User: The target is the ribonuclease P protein component from a Saprospiraceae bacterium.

Target sequence: MADVSHRHKFPATLRLKSKKQIASLFTNKVSVFNHPLLLKYNIEPIDGLPQVAFSVSKKLFKSAVIRNHIKRKMLESYRLEWRDHLIDIGPQKLVVMWIYIGKTDLDYCEIRSGMVKAMKELNRRVLDFEPKKL

Starting nanobody, numbered sequentially: QVQLVESGGGLVQPGGSLRLSCAASGFTIRSRVMGWYRQAPGKQRELVARFLSPRLTKYADSVKGRFTISGDNAKNTVYLQMNSLKPEDTAVYYCNAREPPLYDGYNPKQYWGQGTQVTVSS

Co-folded model of the target and the binder:
């Protein structure tokens, strides 16, 4: 049986780095809220594994140590949960950004729970969507 | 070429069971929202069930508890197990595949099978 740690590897190629694609997430008004997180997502017309970015406000959290701690908790939550909970859209690439919108540095378990719930809500929206007849 | 081929329809008595299959080619079912719709004579096509994963399914209220949708990624096939069939379930059943919904008013591309007739009559 394959080692569970291999399915949880997180190479740099899974990080969303394109400033253009990141900017597009904010012109697109599609988002999912689950405290303490806001999930923004977009679809790119090229095949690939999902790419992810994380954001914590410098205005809300002035300490870089605290911001990095929050980012590390979000990254760890995503690393462990995305393969099981984030939708697989096949021949298109999902790009996501997790934005921390909590006012305090919440515990890892709360952040992880919010992330899983937000992924499940994204999946539900996909499942419930009824395309218009052409 | 994308193709959906339904099978397993037929004539059955009330209370009976049927299992419909939808074999897909040209894409992997894992990457799509799969579903079953039905259309009775003189009625509009209606959703019966949707499948994204074993834990992400949706059913019409009229079939909950009696019908089960499932997928087999290895066979690239979606099934509809229909138990406790009623005359009201008589319809042509269509397999459907669509892309996930996207942002900015994206209208996902859909694919339909030819349909398979299910008739529930004594």
């Amino acid at each position: 049986m394959a080692d569970v740690s291999h399915r949880h590897k997180f190479p740099a190629t899974l990080r969303l780095k394109s400033k253009k694609q990141i900017a597009s997430l904010f012109t697109n008004k599609v988002s999912v809220f689950n405290h303490p997180l806001l999930l923004k997502y977009n679809i790119e017309p090229i095949d690939g594994l999902p790419q992810v970015a994380f954001s914590v406000s410098k205005k809300l959290f002035k300490s870089a140590v605290i911001r990095n701690h929050i980012k590390r908790k979000m990254l760890e939550s995503y690393r462990l949960e995305w393969r099981d909970h984030l939708i697989d859209i096949g021949p298109q690439k999902l790009v996501v950004m997790w934005i921390y919108i909590g006012k305090t540095d919440l515990d890892y378990c709360e952040i992880r729970s919010g992330m899983v719930k937000a992924m499940k809500e994204l999946n539900r929206r996909v499942l419930d969507f009824e395309p218009k007849k052409l | 070429q994308v193709q959906l081929v339904e099978s397993g329809g037929g004539l059955v008595q009330p209370g009976g069971s049927l299992r419909l299959s939808c074999a897909a080619s040209g894409f992997t079912i894992r990457s799509r929202v799969m579903g079953w719709y039905r259309q009775a004579p003189g009625k509009q096509r209606e959703l019966v069930a949707r499948f994204l994963s074993p834990r992400l399914t949706k059913y019409a209220d009229s079939v909950k508890g009696r019908f089960t949708i499932s997928g087999d990624n290895a066979k690239n096939t979606v099934y509809l197990q229909m138990n406790s069939l009623k005359p009201e379930d008589t319809a042509v059943y269509y397999c459907n595949a669509r892309e996930p919904p996207l942002y900015d008013g994206y209208n996902p591309k859909q694919y339909w099978g030819q349909g398979t007739q299910v008739t529930v009559s004594s």

Model: All structures and outcomes here are computational predictions, untested by experiment.

User: What does Arg30Tyr + Val33Ile do to the nanobody? In CDR1, Arg30 forms a salt bridge with target Asp88, and Val33 grazes target Val126 and Leu127.

Model: The variant ranks lower than the starting design, our baseline. Its placement is too uncertain to read contacts. Tyrosine cannot keep the salt bridge, but either mutation could be responsible.

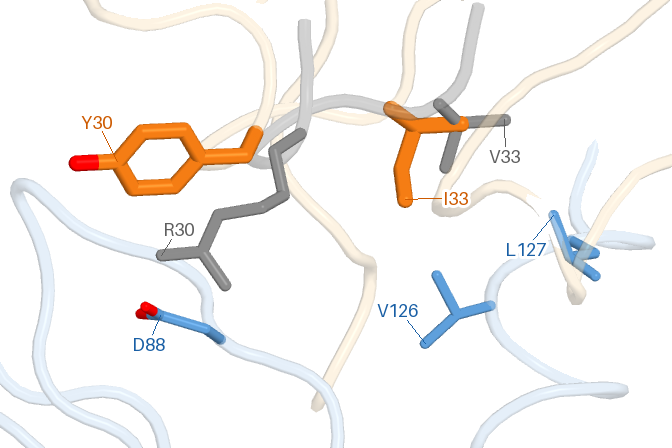
Arg30Tyr + Val33Ile near target Asp88, Val126 and Leu127, with old side chains gray, new ones orange and target residues blue. These views use one predicted model apiece and draw its polar contacts as dashes; the text goes by what most predictions agree on, which may be fewer bonds.

User: And Arg32Tyr + Gln110Arg? Arg32 skims target Pro91, while Gln110 in CDR3 rests against target Pro131.

Model: This pair is predicted to destabilize the complex. No reliable pose emerges, though target lysines just after Pro131 might repel an arginine at 110.

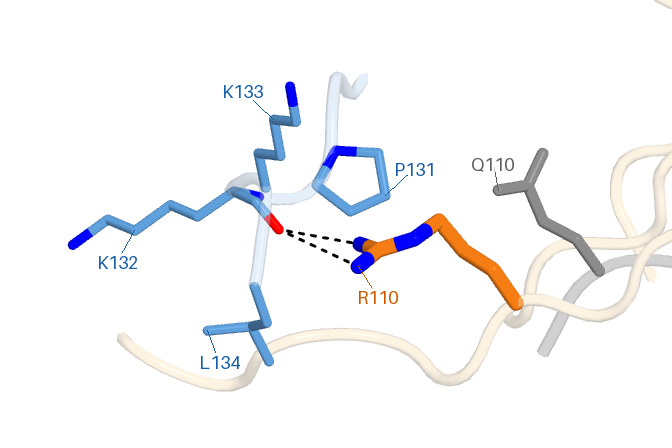
Gln110Arg with target Pro131, Lys132, Lys133 and Leu134.

User: Leu56Ile + Lys58Ile changes CDR2, where Leu56 meets target Asn123, and Lys58 lies against target Leu127 and pairs with Asp128. What happens?

Model: It is expected to be a weaker binder, with uncertain geometry. Losing the charge partner for Asp128 is a plausible cost, although both positions change together.

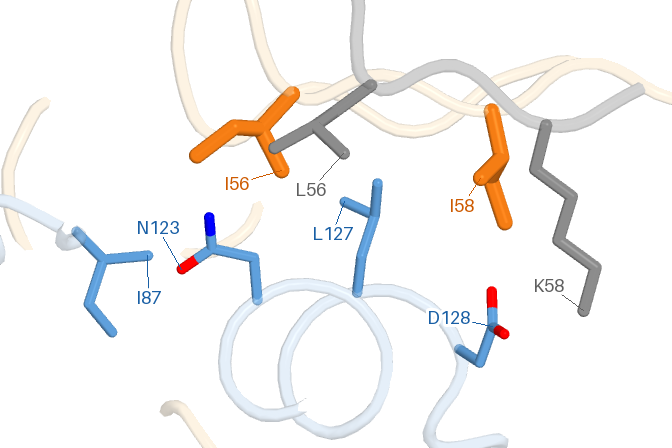
Leu56Ile + Lys58Ile with target Ile87, Asn123, Leu127 and Asp128.

User: What about Arg50Tyr + Leu56Met? Arg50 hydrogen-bonds to the target's Leu127 backbone and forms a salt bridge with its Glu130; Leu56 touches its Asn123.

Model: The combination is predicted to be severely damaging, and its pose is unreliable. Tyrosine lacks arginine's charge and flexible reach, which probably suit this acidic stretch, but Met56 may contribute too.

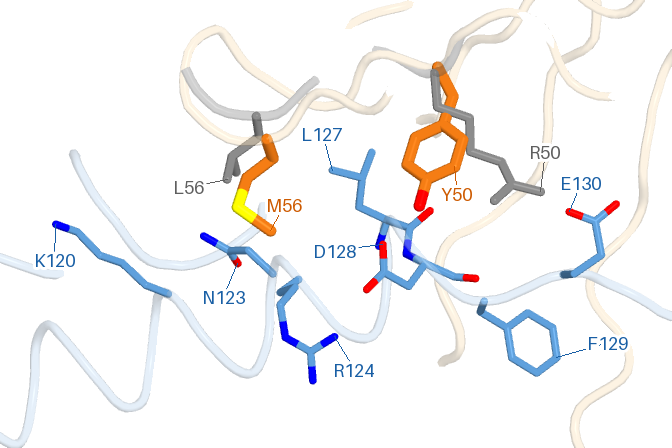
Arg50Tyr + Leu56Met, laid onto the baseline pose, near target Asn123, Leu127, Asp128 and Glu130.

User: How does Gly105Asp + Lys109Pro fare? Neither CDR3 residue keeps steady contact with the target.

Model: It ranks about level, so the baseline stays. Both new residues remain off the interface, which may explain the tolerance. Elsewhere, binder Arg30 replaces Ser31 against target Gly90, while binder Leu56 and Pro100 reach target Ile87 and Ile43, respectively.

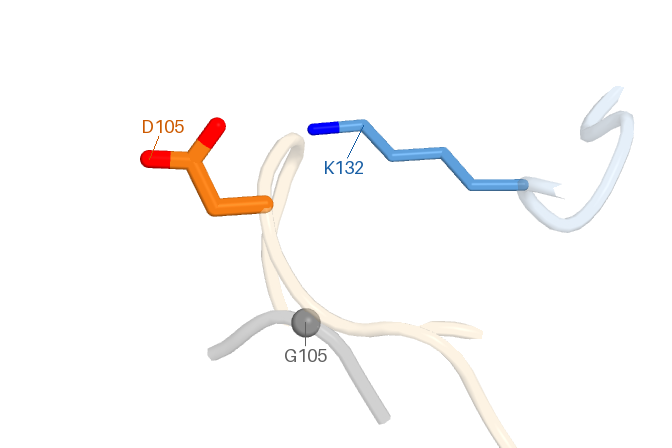
Gly105Asp with target Lys132.

User: Consider Arg30His + Arg98Glu. Arg30 pairs with target Asp88. Arg98, in CDR3, hydrogen-bonds to the backbone of target Val126, Leu127 and Phe129, and leans on Phe129 and Pro131.

Model: This variant ranks far lower and cannot be placed with confidence. Glutamate cannot donate those hydrogen bonds and brings negative charge toward an acidic stretch. That may hurt, as may His30.

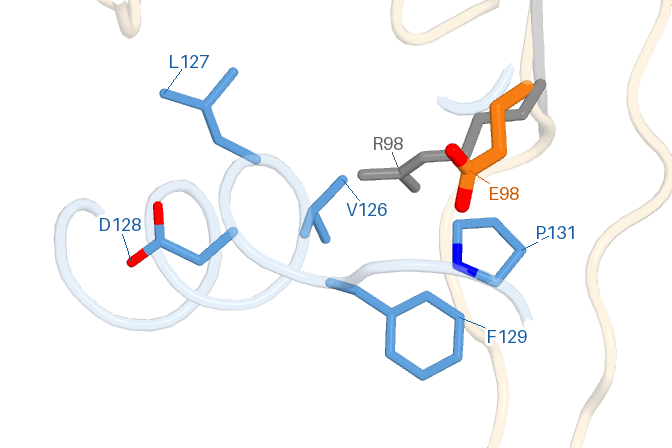
Arg98Glu, laid onto the baseline pose, with target Val126, Leu127, Asp128, Phe129 and Pro131.

User: What does Asn107Trp do? Asn107 lightly touches target Pro131, Lys132 and Leu134.

Model: The mutation is predicted to be damaging. The bulky ring may crowd the target's tail or disturb CDR3, but the pose is too doubtful to tell.

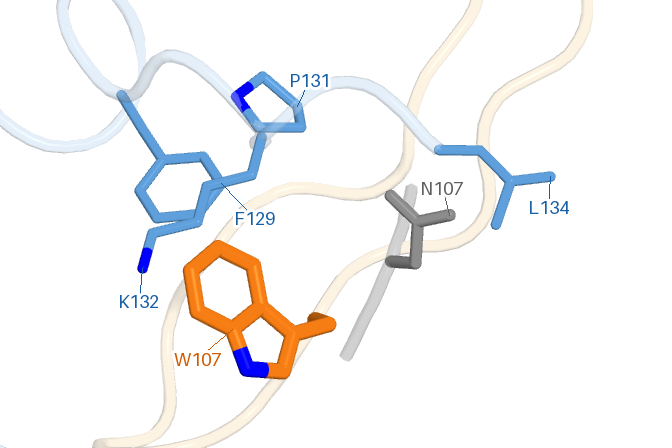
Asn107Trp with target Phe129, Pro131, Lys132 and Leu134.

User: And Tyr106Phe + Asn107Arg? Tyr106 brushes target Phe129, and Asn107 skirts the same tail.

Model: A weaker binder is expected, again without a dependable pose. Both replacements at 107 are larger than asparagine, hinting at limited room, though Phe106 confounds the comparison.

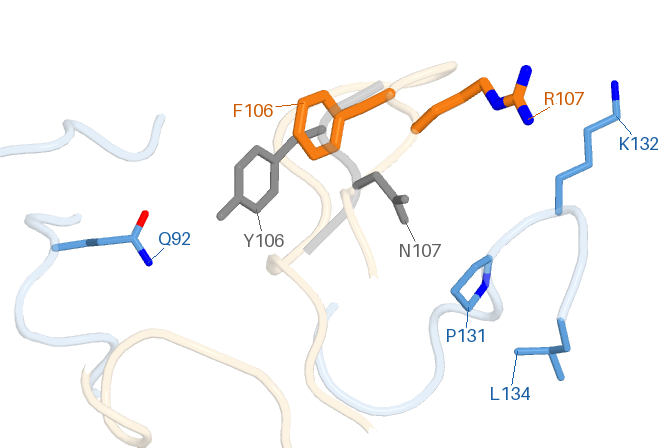
Tyr106Phe + Asn107Arg with target Gln92, Pro131, Lys132 and Leu134.

User: Ser31 sits against target Gly90. What comes of Ser31Thr?

Model: It is predicted to be tolerated, leaving the baseline unchanged. Thr31 only grazes target Pro91, and binder Leu52 loses target Ile87. The extra methyl group apparently offers no net benefit.

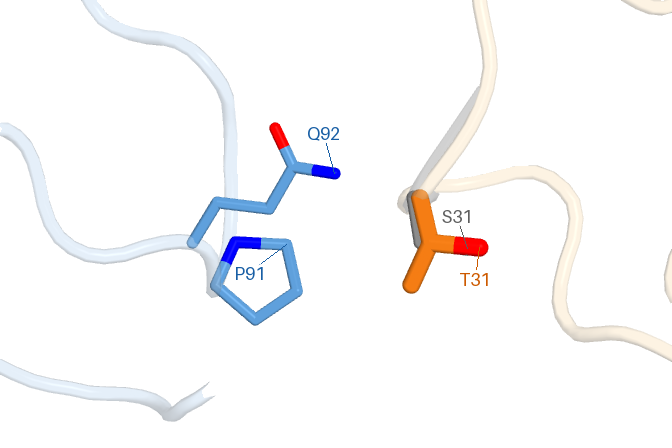
Ser31Thr near target Pro91 and Gln92, with the old binder laid onto the new pose.

User: How about Tyr103Arg? This CDR3 tyrosine makes glancing contact with target Asn28 and Val30.

Model: It is predicted to stabilize the complex greatly and becomes the baseline. Arg103 itself only brushes target Asn28, Val30 and Asn42. However, binder Leu102 gains a backbone hydrogen bond to target Asn28 and contact with Tyr41, while binder Ser31 trades packing for a backbone hydrogen bond with target Gly90. A flexible polar side chain may let the loop settle better than a rigid ring does.

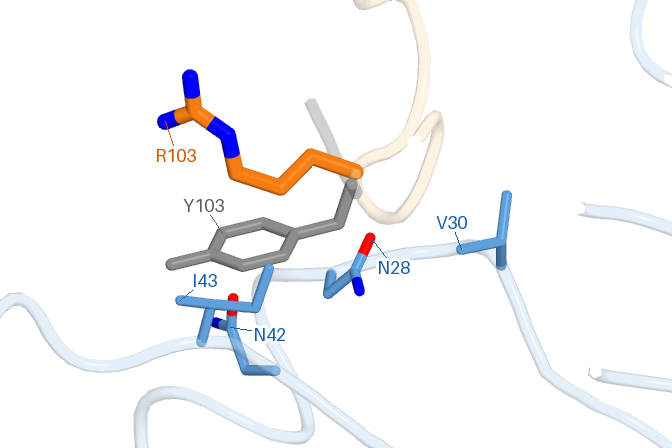
Tyr103Arg with target Asn28, Val30, Asn42 and Ile43.

User: What happens with Arg103Tyr + Lys109Pro? Arg103 has those light contacts, and Lys109 has no steady ones.

Model: The variant ranks far below the baseline. Tyr103 lies against target Asn28, but binder Leu102 and Asp104 lose their backbone hydrogen bonds to it, and Leu102 leaves target Tyr41. Pro109 stays clear of the target and appeared in a neutral pair earlier, so the reversal at 103 is the likelier cause.

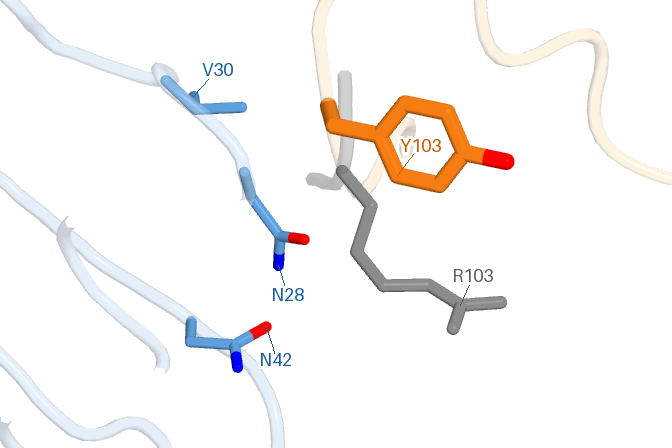
Arg103Tyr with target Asn28, Val30 and Asn42.

User: And Leu52Met + Leu102Val? Leu52 contacts target Ile87. Leu102 nestles against target Tyr41 and Ile43, its backbone bonded to Asn28.

Model: Together they are predicted to destabilize the complex. Met52 shifts to target Val126 and Leu127. Val102 keeps Asn28 and Ile43 but loses Tyr41, and binder Asp104 loses target Lys29 and Val30. Valine may be too short here, though methionine could share the blame.

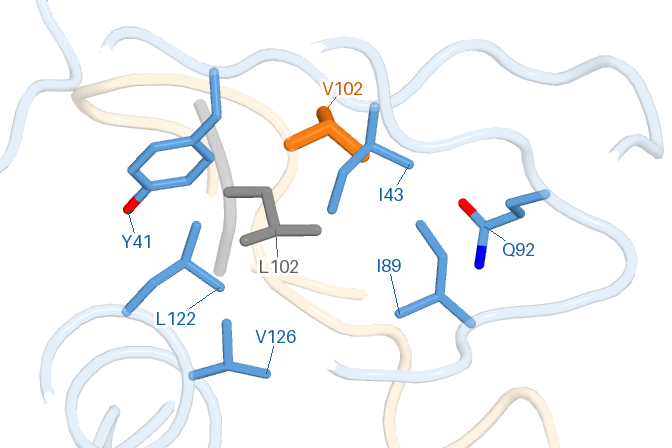
Leu102Val with target Tyr41, Ile43, Ile89, Leu122 and Val126.

User: What about Leu52Gln + Pro100Val, at residues touching target Ile87 and Ile89, respectively?

Model: The ranking is essentially unchanged, so neither is kept. Gln52 retains Ile87 and hydrogen-bonds to the target's Asp88 backbone; Val100 retains Ile89 and adds target Val126. Preserved nonpolar contact may explain the tolerance, but the added contacts bring no clear gain.

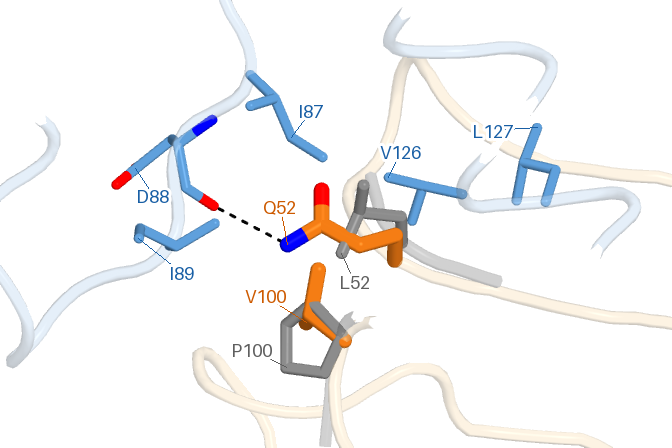
Leu52Gln + Pro100Val with target Ile87, Asp88, Ile89, Val126 and Leu127.

User: How does Arg32Tyr + Tyr106Pro do? Neither residue steadily touches the target in this baseline.

Model: It is expected to be a stronger binder and becomes the baseline. Neither new residue makes steady contact. Binder Ser31 and Arg55 gain hydrogen bonds to the target backbone at Gly90 and Leu86, respectively, and Ser53 meets target Asp88. Binder Arg30 loses its salt bridge, and Arg98 its bond to target Val126. The benefit is probably indirect, perhaps through loop shape, and cannot be assigned to either mutation.

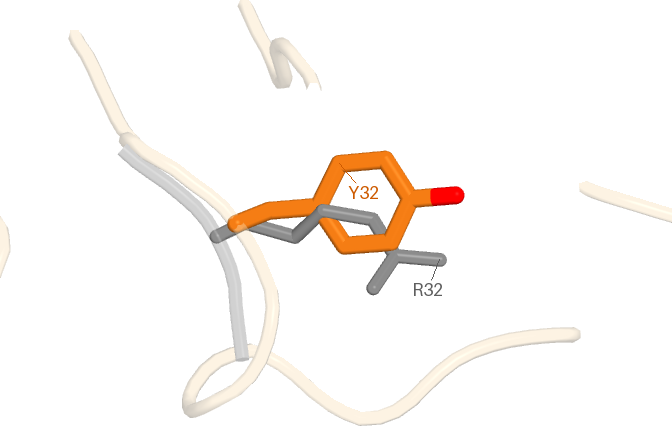
Arg32Tyr, with no target residue close enough to draw.

User: And Arg98Gln + Gly105Asp? Arg98 now bonds to the target's Phe129 backbone and touches Phe129 and Pro131; Gly105 has no steady contact.

Model: The pair is predicted to be advantageous and is carried forward. Gln98 keeps only the packing against Phe129, and Asp105 stays off the interface. Framework Tyr37 and Trp112 now reach target Pro131, and binder Arg30 meets target Pro91. Shorter, neutral glutamine may let the tail approach the framework without glutamate's charge penalty, although Asp105 may also help.

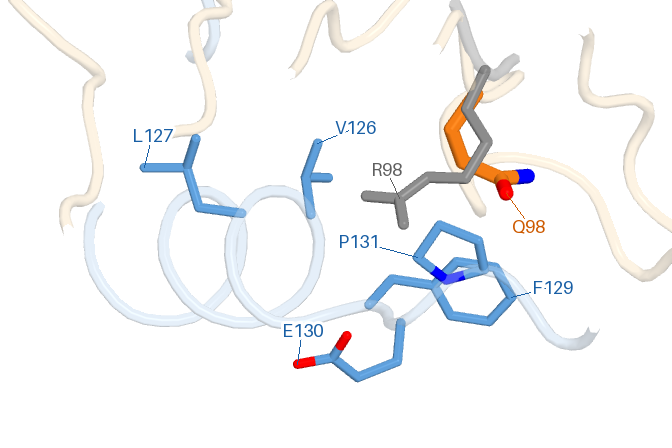
Arg98Gln with target Val126, Leu127, Phe129, Glu130 and Pro131.

User: Which design is best overall, and what does this target want?

Model: The best carries Arg32Tyr + Arg98Gln + Tyr103Arg + Gly105Asp + Tyr106Pro. It ranks far above the start, with a confidently predicted interface.

Final sequence: QVQLVESGGGLVQPGGSLRLSCAASGFTIRSYVMGWYRQAPGKQRELVARFLSPRLTKYADSVKGRFTISGDNAKNTVYLQMNSLKPEDTAVYYCNAQEPPLRDDPNPKQYWGQGTQVTVSS

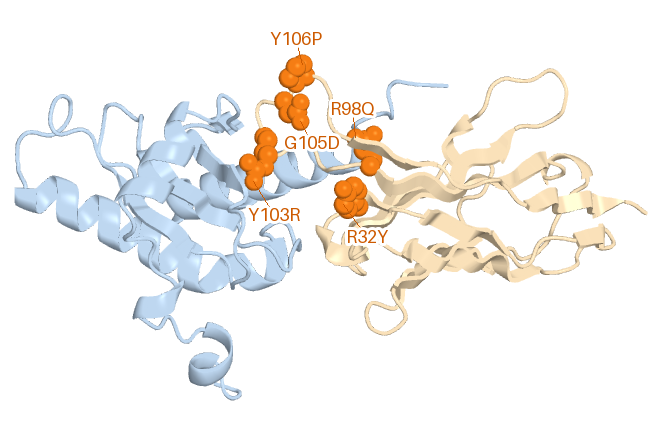
The final complex, with the target pale blue, the binder pale orange and side chains differing from the start as orange spheres.

The predictions favor nonpolar contact at binder 52, 56 and 100 to 102, covering target Tyr41, Ile43, Ile87, Ile89, Val126, Leu127 and Phe129. Leucine suits 102, while Gln52 with Val100 is tolerated. Binder Tyr37, Gln110 and Trp112 surround target Pro131, with neutral Gln98 against Phe129.

Arginine over tyrosine at binder 103 is the clearest preference. In the final model it bonds to the target's Ile43 backbone, while the backbones of binder Leu102 and Asp104 hold target Asn28. Binder Arg30 and Ser31 bond to target Gly90, and positive Arg50 and Lys58 engage target Leu127 and Asp128.

The predictions argue against tryptophan at 107 and, less certainly because these mutations come in pairs, against removing the charge at 50 or 58, glutamate at 98, valine at 102 and arginine at 107 or 110.